Engineer: The target is the PAP fimbrial minor pilin protein: MVHFRGKVMPPCILTLFLFTSSAQAVQQTQGWGRVNMQGAIIDTACAIAAGSREQVIDMETVPVADIIRDGHGMIKPFSIELINCVLTRSNNKLPNWKHFQVTFDGETDGTSFGVQGEAKGVALQIADGQGNIATPGKPLPLGDISLGSMQLNYAMRLVSNSQSLRAGVYSSAVRFKLDYY

The starting minibinder is: EDEEEREERFRRMEERFRERFREFAREHGRDEFDEEAFLARFADLLEAADDGEDEDRRYLALIVFVGFYIDEDQ

Analyst: All structures and binding outcomes here are computed predictions, not laboratory measurements.

Engineer: Take R16Q+E47N. Neither helical binder residue steadily touches the target. Does this strengthen or weaken the predicted complex?

Analyst: It does neither. Q16 settles against target V56 with no evident benefit, and N47 makes no lasting contact. The starting design remains the reference.

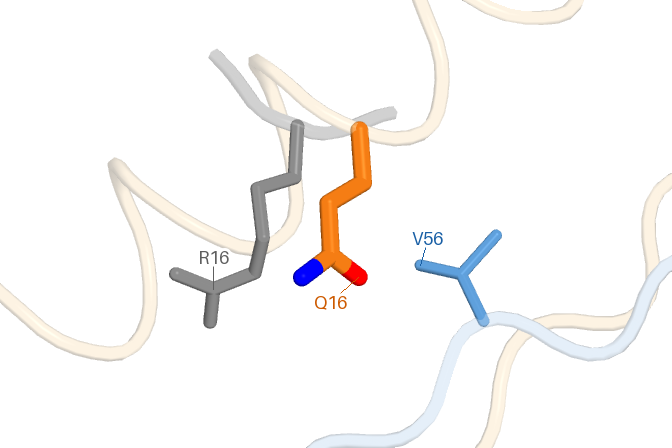
R16Q near target V56, with the old binder laid onto the new pose; in close-ups, old side chains are gray, new ones orange and target residues blue. These views use one predicted model apiece and draw its polar contacts as dashes; some don't hold up in repeat predictions, and the text doesn't count them.

Engineer: In E1Y+V64Y+V66M, binder E1 has no steady contact. The valines lie in the binder's strand, hydrogen-bonding through their backbones to target Q55, I57 and M59, and V64 touches target A173. Is this worth keeping?

Analyst: No, predicted binding declines, and the binder cannot be placed reliably. Larger side chains might crowd the paired strands, but no single change can be blamed.

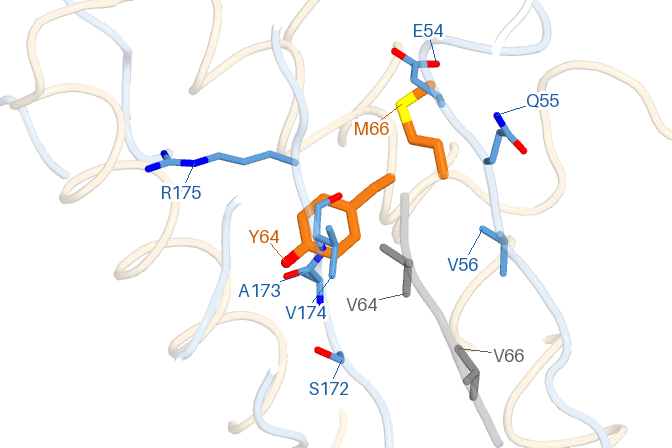
V64Y+V66M laid onto the earlier pose, near target Q55, V56 and A173.

Engineer: In E7R+F24M+Y59Q, the binder's helical E7 has no steady partner, F24 grazes target D58 and V169, and loop residue Y59 rests on target D105 and R175 through K177. Good or bad for binding?

Analyst: Neither, in the prediction, so the reference stands. The pose shifts, with Q59 meeting target T44, M24 grazing V169 and R7 still free. The tyrosine's contacts appear dispensable.

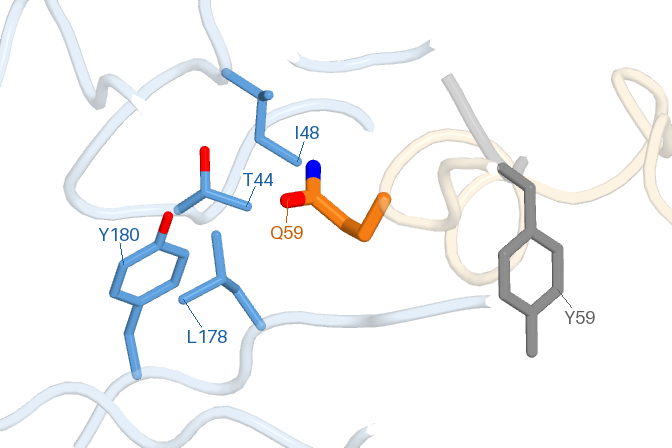
Y59Q near target T44 and I48, with the old binder laid onto the new pose.

Engineer: Y59P+Y69L replaces that tyrosine and another in the binder's strand, which lies among target V62, V64, A119, V122, L158, R166, A167 and Y170. How does binding shift, if at all?

Analyst: It is predicted to shift upward, making this the reference. P59 touches target R175 and K177. L69 keeps V62, V64, A119, V122 and A167, plus its backbone bond to G168. Leucine may suit this largely nonpolar pocket, or proline may steady the loop.

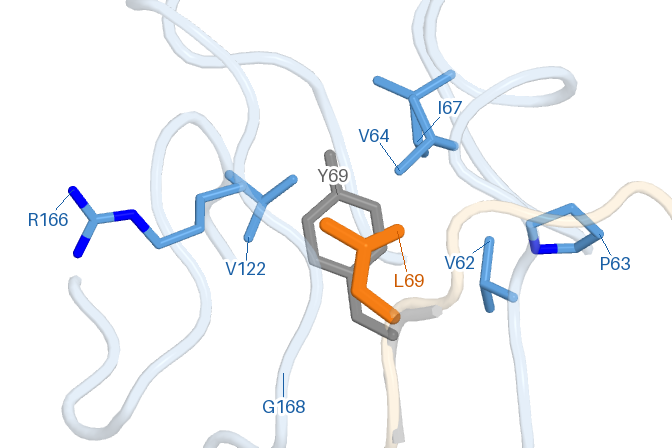
Y69L among target V62, V64 and V122.

Engineer: In the binder's strand, L62 pairs with the backbone of target R53 and Q55, while F68 pairs with E60 and V62 and touches V169. Is L62F+F68Y the better binder?

Analyst: No, it is predicted comparable and is not kept. The pose shifts, with F62 reaching target R175 and Y68 reaching T61. The backbone bonds survive, which may matter more than the added packing.

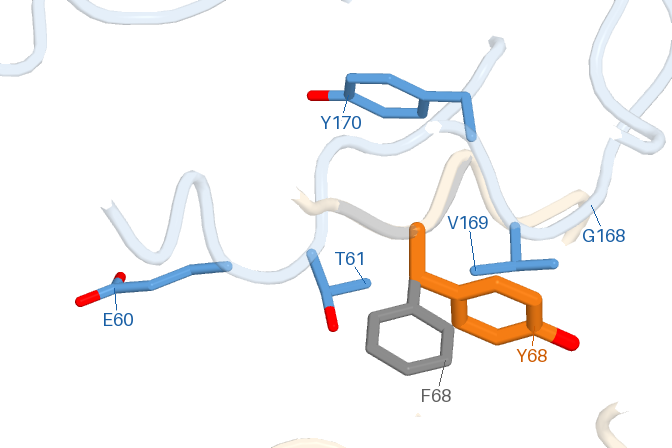
F68Y near target E60, T61 and V169.

Engineer: Binder A61 touches target R53 and F176, and I70, at the strand's other end, touches target T61 and P63. How does A61G+I70T change affinity?

Analyst: It probably leaves it unchanged, and the reference stays. G61 loses its packing but still bonds to F176's backbone, while T70 preserves isoleucine's contacts, plausibly because both branch alike.

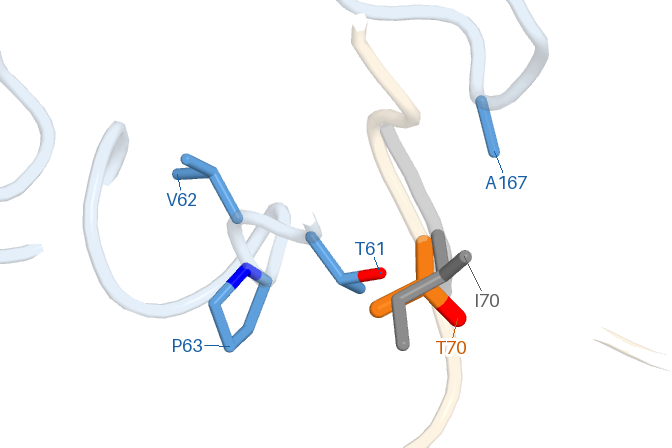
I70T near target T61 and P63.

Engineer: Binder loop residue R57 leans on target K177, and strand residue I63 on target Q55 and I57. Does R57Y+I63V strengthen or weaken the complex?

Analyst: It strengthens the modelled complex and becomes the reference. Y57 spreads over target D105, R175, F176 and K177, while V63 meets I57, F78 and F176. Binder D54 also gains a salt bridge to R175. Removing a positive charge beside basic residues could help, as could valine's smaller size.

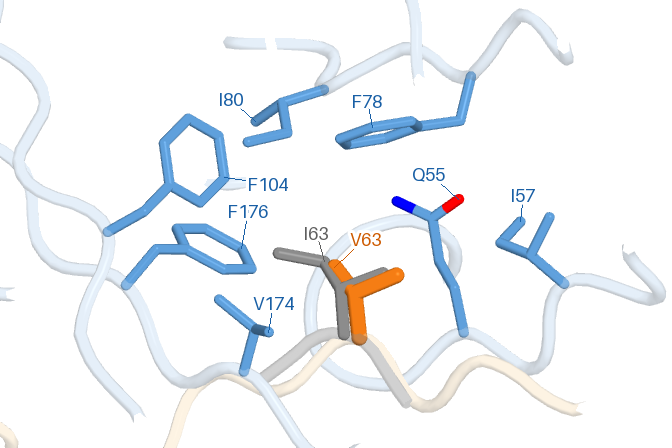
I63V among target I57, F78 and F176.

Engineer: In the binder's first helix, R16 grazes target V56 and R20 forms a salt bridge with target D58. Would R16Q+R20V be worth keeping?

Analyst: Yes, predicted binding improves, so this is the new reference. Q16 packs against V56, and V20 against D58 without the bridge. Binder F17 and V66 gain contact with target S171, so shorter side chains may let the helix settle better. R16Q brought no gain alongside E47N, which hints at R20V or the combination.

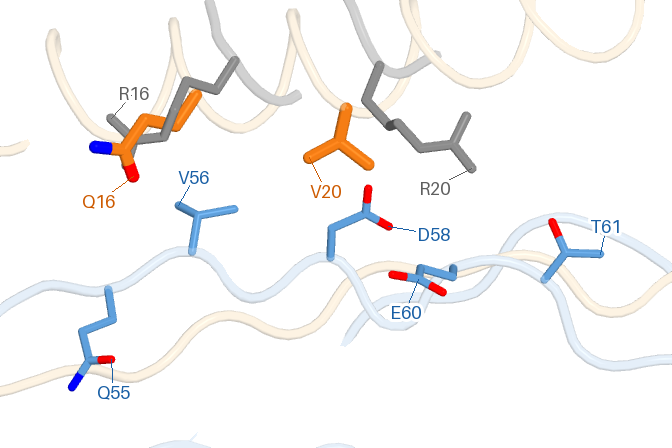
R16Q+R20V near target V56 and D58.

Engineer: In the loop before the binder's strand, D54 makes that bridge to target R175 and P59 brushes target R53. Is D54E+P59S good or bad for binding?

Analyst: Very bad in the prediction, with no dependable pose, so it is dropped. Glutamate's extra length might misplace the charge, or serine loosen the loop, although earlier designs do bind in the model without that proline.

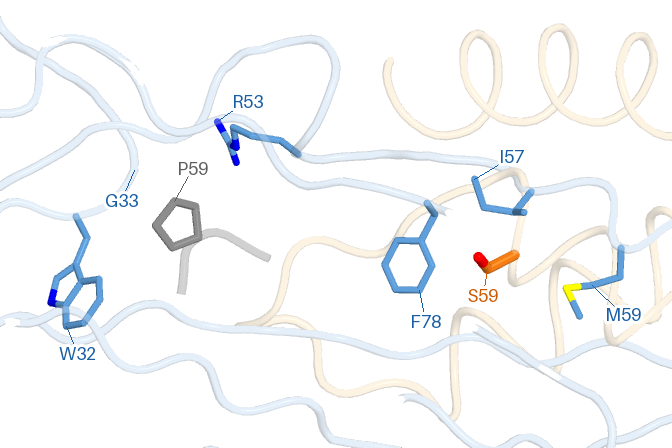
P59S laid onto the earlier pose, near target R53.

Engineer: Binder V66 pairs with target I57 and M59 and touches S171, while I70 pairs with target V62 and V64 and touches T61. Which way does V66L+I70T move binding?

Analyst: Sharply downward in the prediction, again without a trustworthy pose. Since I70T was tolerated earlier, suspicion falls on V66L. Both designs that enlarge this valine lose their pose, suggesting a need for a compact, strand-favoring residue.

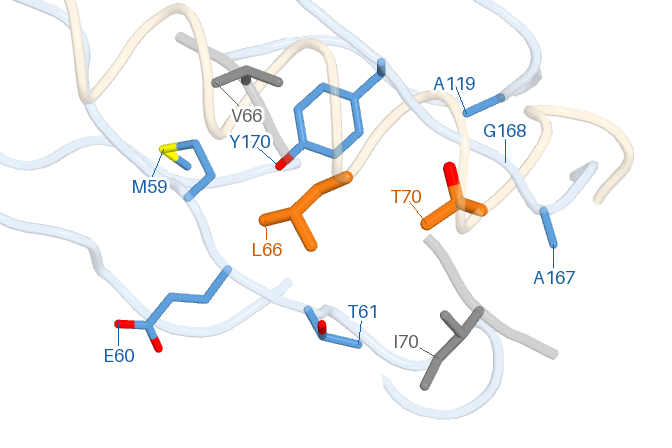
V66L+I70T laid onto the earlier pose, near target M59, T61 and Y170.

Engineer: Binder Y57 covers target D105 and R175 through K177, F68 touches target V169, and D71, just past the strand, brushes target V64 and A167. Is Y57M+F68H+D71M the better binder?

Analyst: No, it is predicted far worse. M57 misses F176, and the binder's D54 bridge to R175 disappears. H68 touches G168 and V169, and M71 packs against V64 and A167, without rescuing it. Losing either large aromatic ring could be responsible.

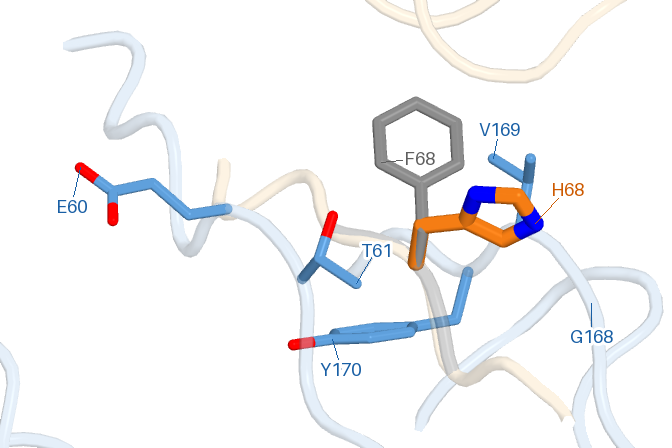
F68H near target G168 and V169.

Engineer: The binder's helical R9 forms a salt bridge with target E54 but sits near the like-charged R53. Its loop residue L60 bonds to R53 and touches target R175. How does R9Y+L60A change affinity?

Analyst: It probably lowers it greatly, so the reference holds. Y9 touches E54 without a bridge, and A60 only skims R53 and R175. Those losses seem to outweigh any relief of repulsion.

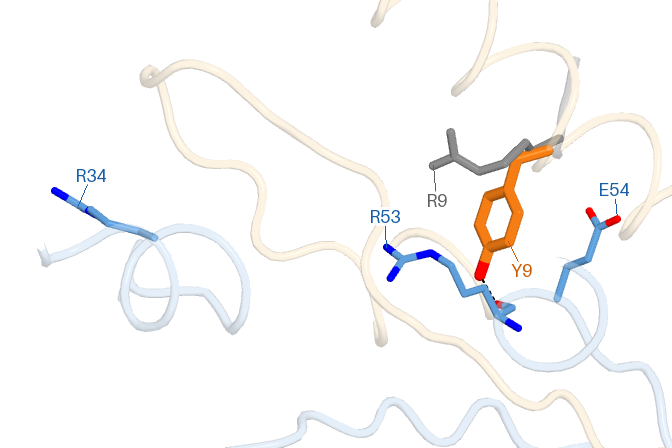
R9Y near target R34, R53 and E54.

Engineer: In E1S+L46H+I70T, binder E1 and second-helix L46 have no steady contacts, and I70 touches target T61. Does this strengthen or weaken the complex?

Analyst: The prediction has it stronger, and it becomes the reference. T70 touches T61 and P63, while S1 and H46 stay off the interface. Binder R9, F21 and F24 gain target A50, V169 and E60 respectively, as the second helix loses some contacts. Given I70T's mixed showing, these contacts do not clearly explain the gain.

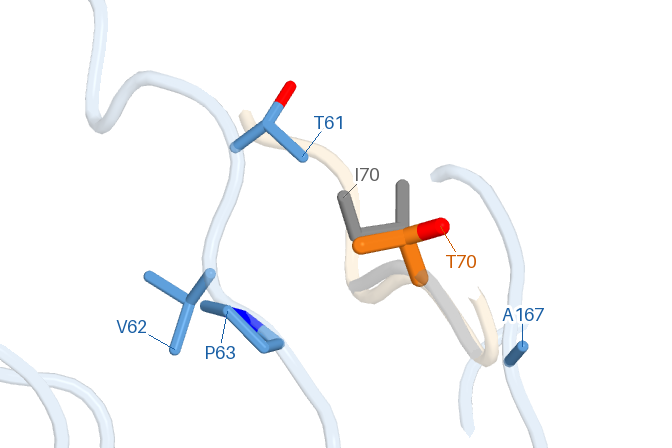
I70T beside target T61, V62 and P63.

Engineer: In the binder's first helix, D2 has no steady partner, while H28 packs against and hydrogen-bonds to target T61. Is D2T+H28N worth adopting?

Analyst: No, predicted binding falls steeply. T2 stays free, and N28 hardly reaches T61. The shorter side chain loses the hydrogen bond, which is the likelier cause, though D2T is not tested alone.

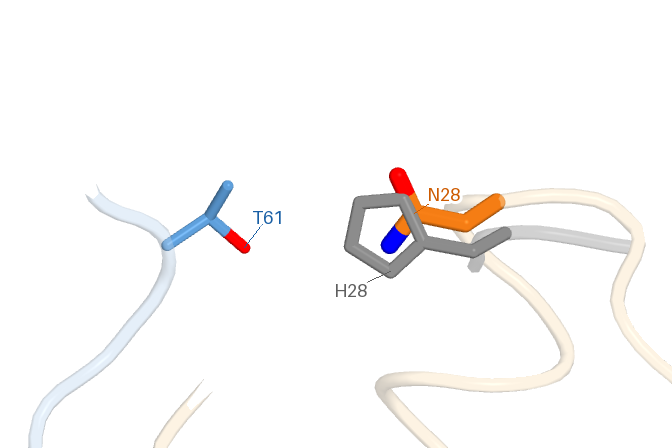
H28N beside target T61.

Engineer: Binder M13 rests on target E54 and V56, second-helix A49 has no steady contact, and F68 touches target T61, G168 and V169. Good or bad: M13I+A49F+F68Y?

Analyst: Bad, by the prediction. I13 and Y68 keep the same partners and F49 grazes E54, but packing on target A50, A173 and R175 is lost elsewhere. F68Y was tolerated before, so added bulk at 49 or branching at 13 may be disturbing the helices.

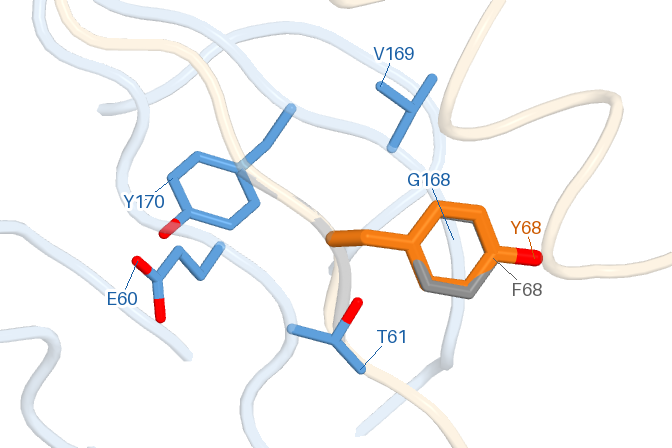
F68Y near target T61, G168 and V169.

Engineer: Which design is best overall?

Analyst: The reference from E1S+L46H+I70T, which also carries Y59P+Y69L, R57Y+I63V and R16Q+R20V. It is predicted to bind far better than the start, with a confidently modelled interface.

Its sequence is: SDEEEREERFRRMEEQFREVFREFAREHGRDEFDEEAFLARFADLHEAADDGEDEDYRPLALVVFVGFLTDEDQ

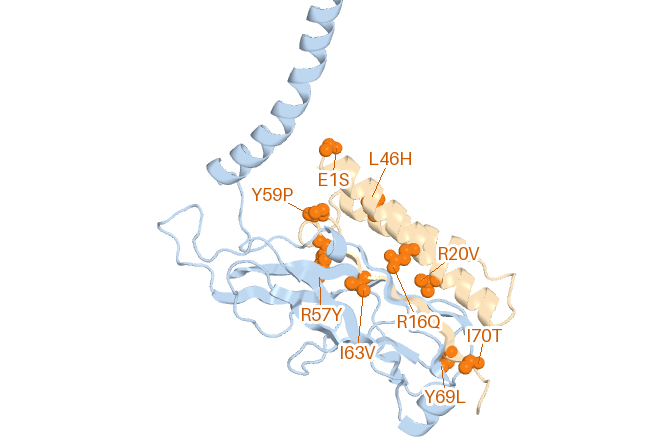
The final complex, with the target pale blue, the binder pale orange and side chains that differ from the start as orange spheres.

Engineer: What does this target want from a binder?

Analyst: The predictions favor a strand, binder residues 61 to 70, that pairs with target R53 to V64 on one side and G168 to F176 on the other. It carries nonpolar side chains: V63 against target F78 and F176, F65 among I57, M59, L124 and M156, and L69 by V62 and V122. Compact valines suit 64 and 66, and phenylalanine or tyrosine suits 68.

Around that strand, the favored binder has Y57 and an acidic D54 at target R175, R9 bridging target E54, H28 bonding to target T61, and neutral residues at 16 and 20. Avoid enlarging the central valines, disrupting the loop around D54, P59 and L60, or giving up those polar contacts. Since the changes come in groups, each preference remains an inference.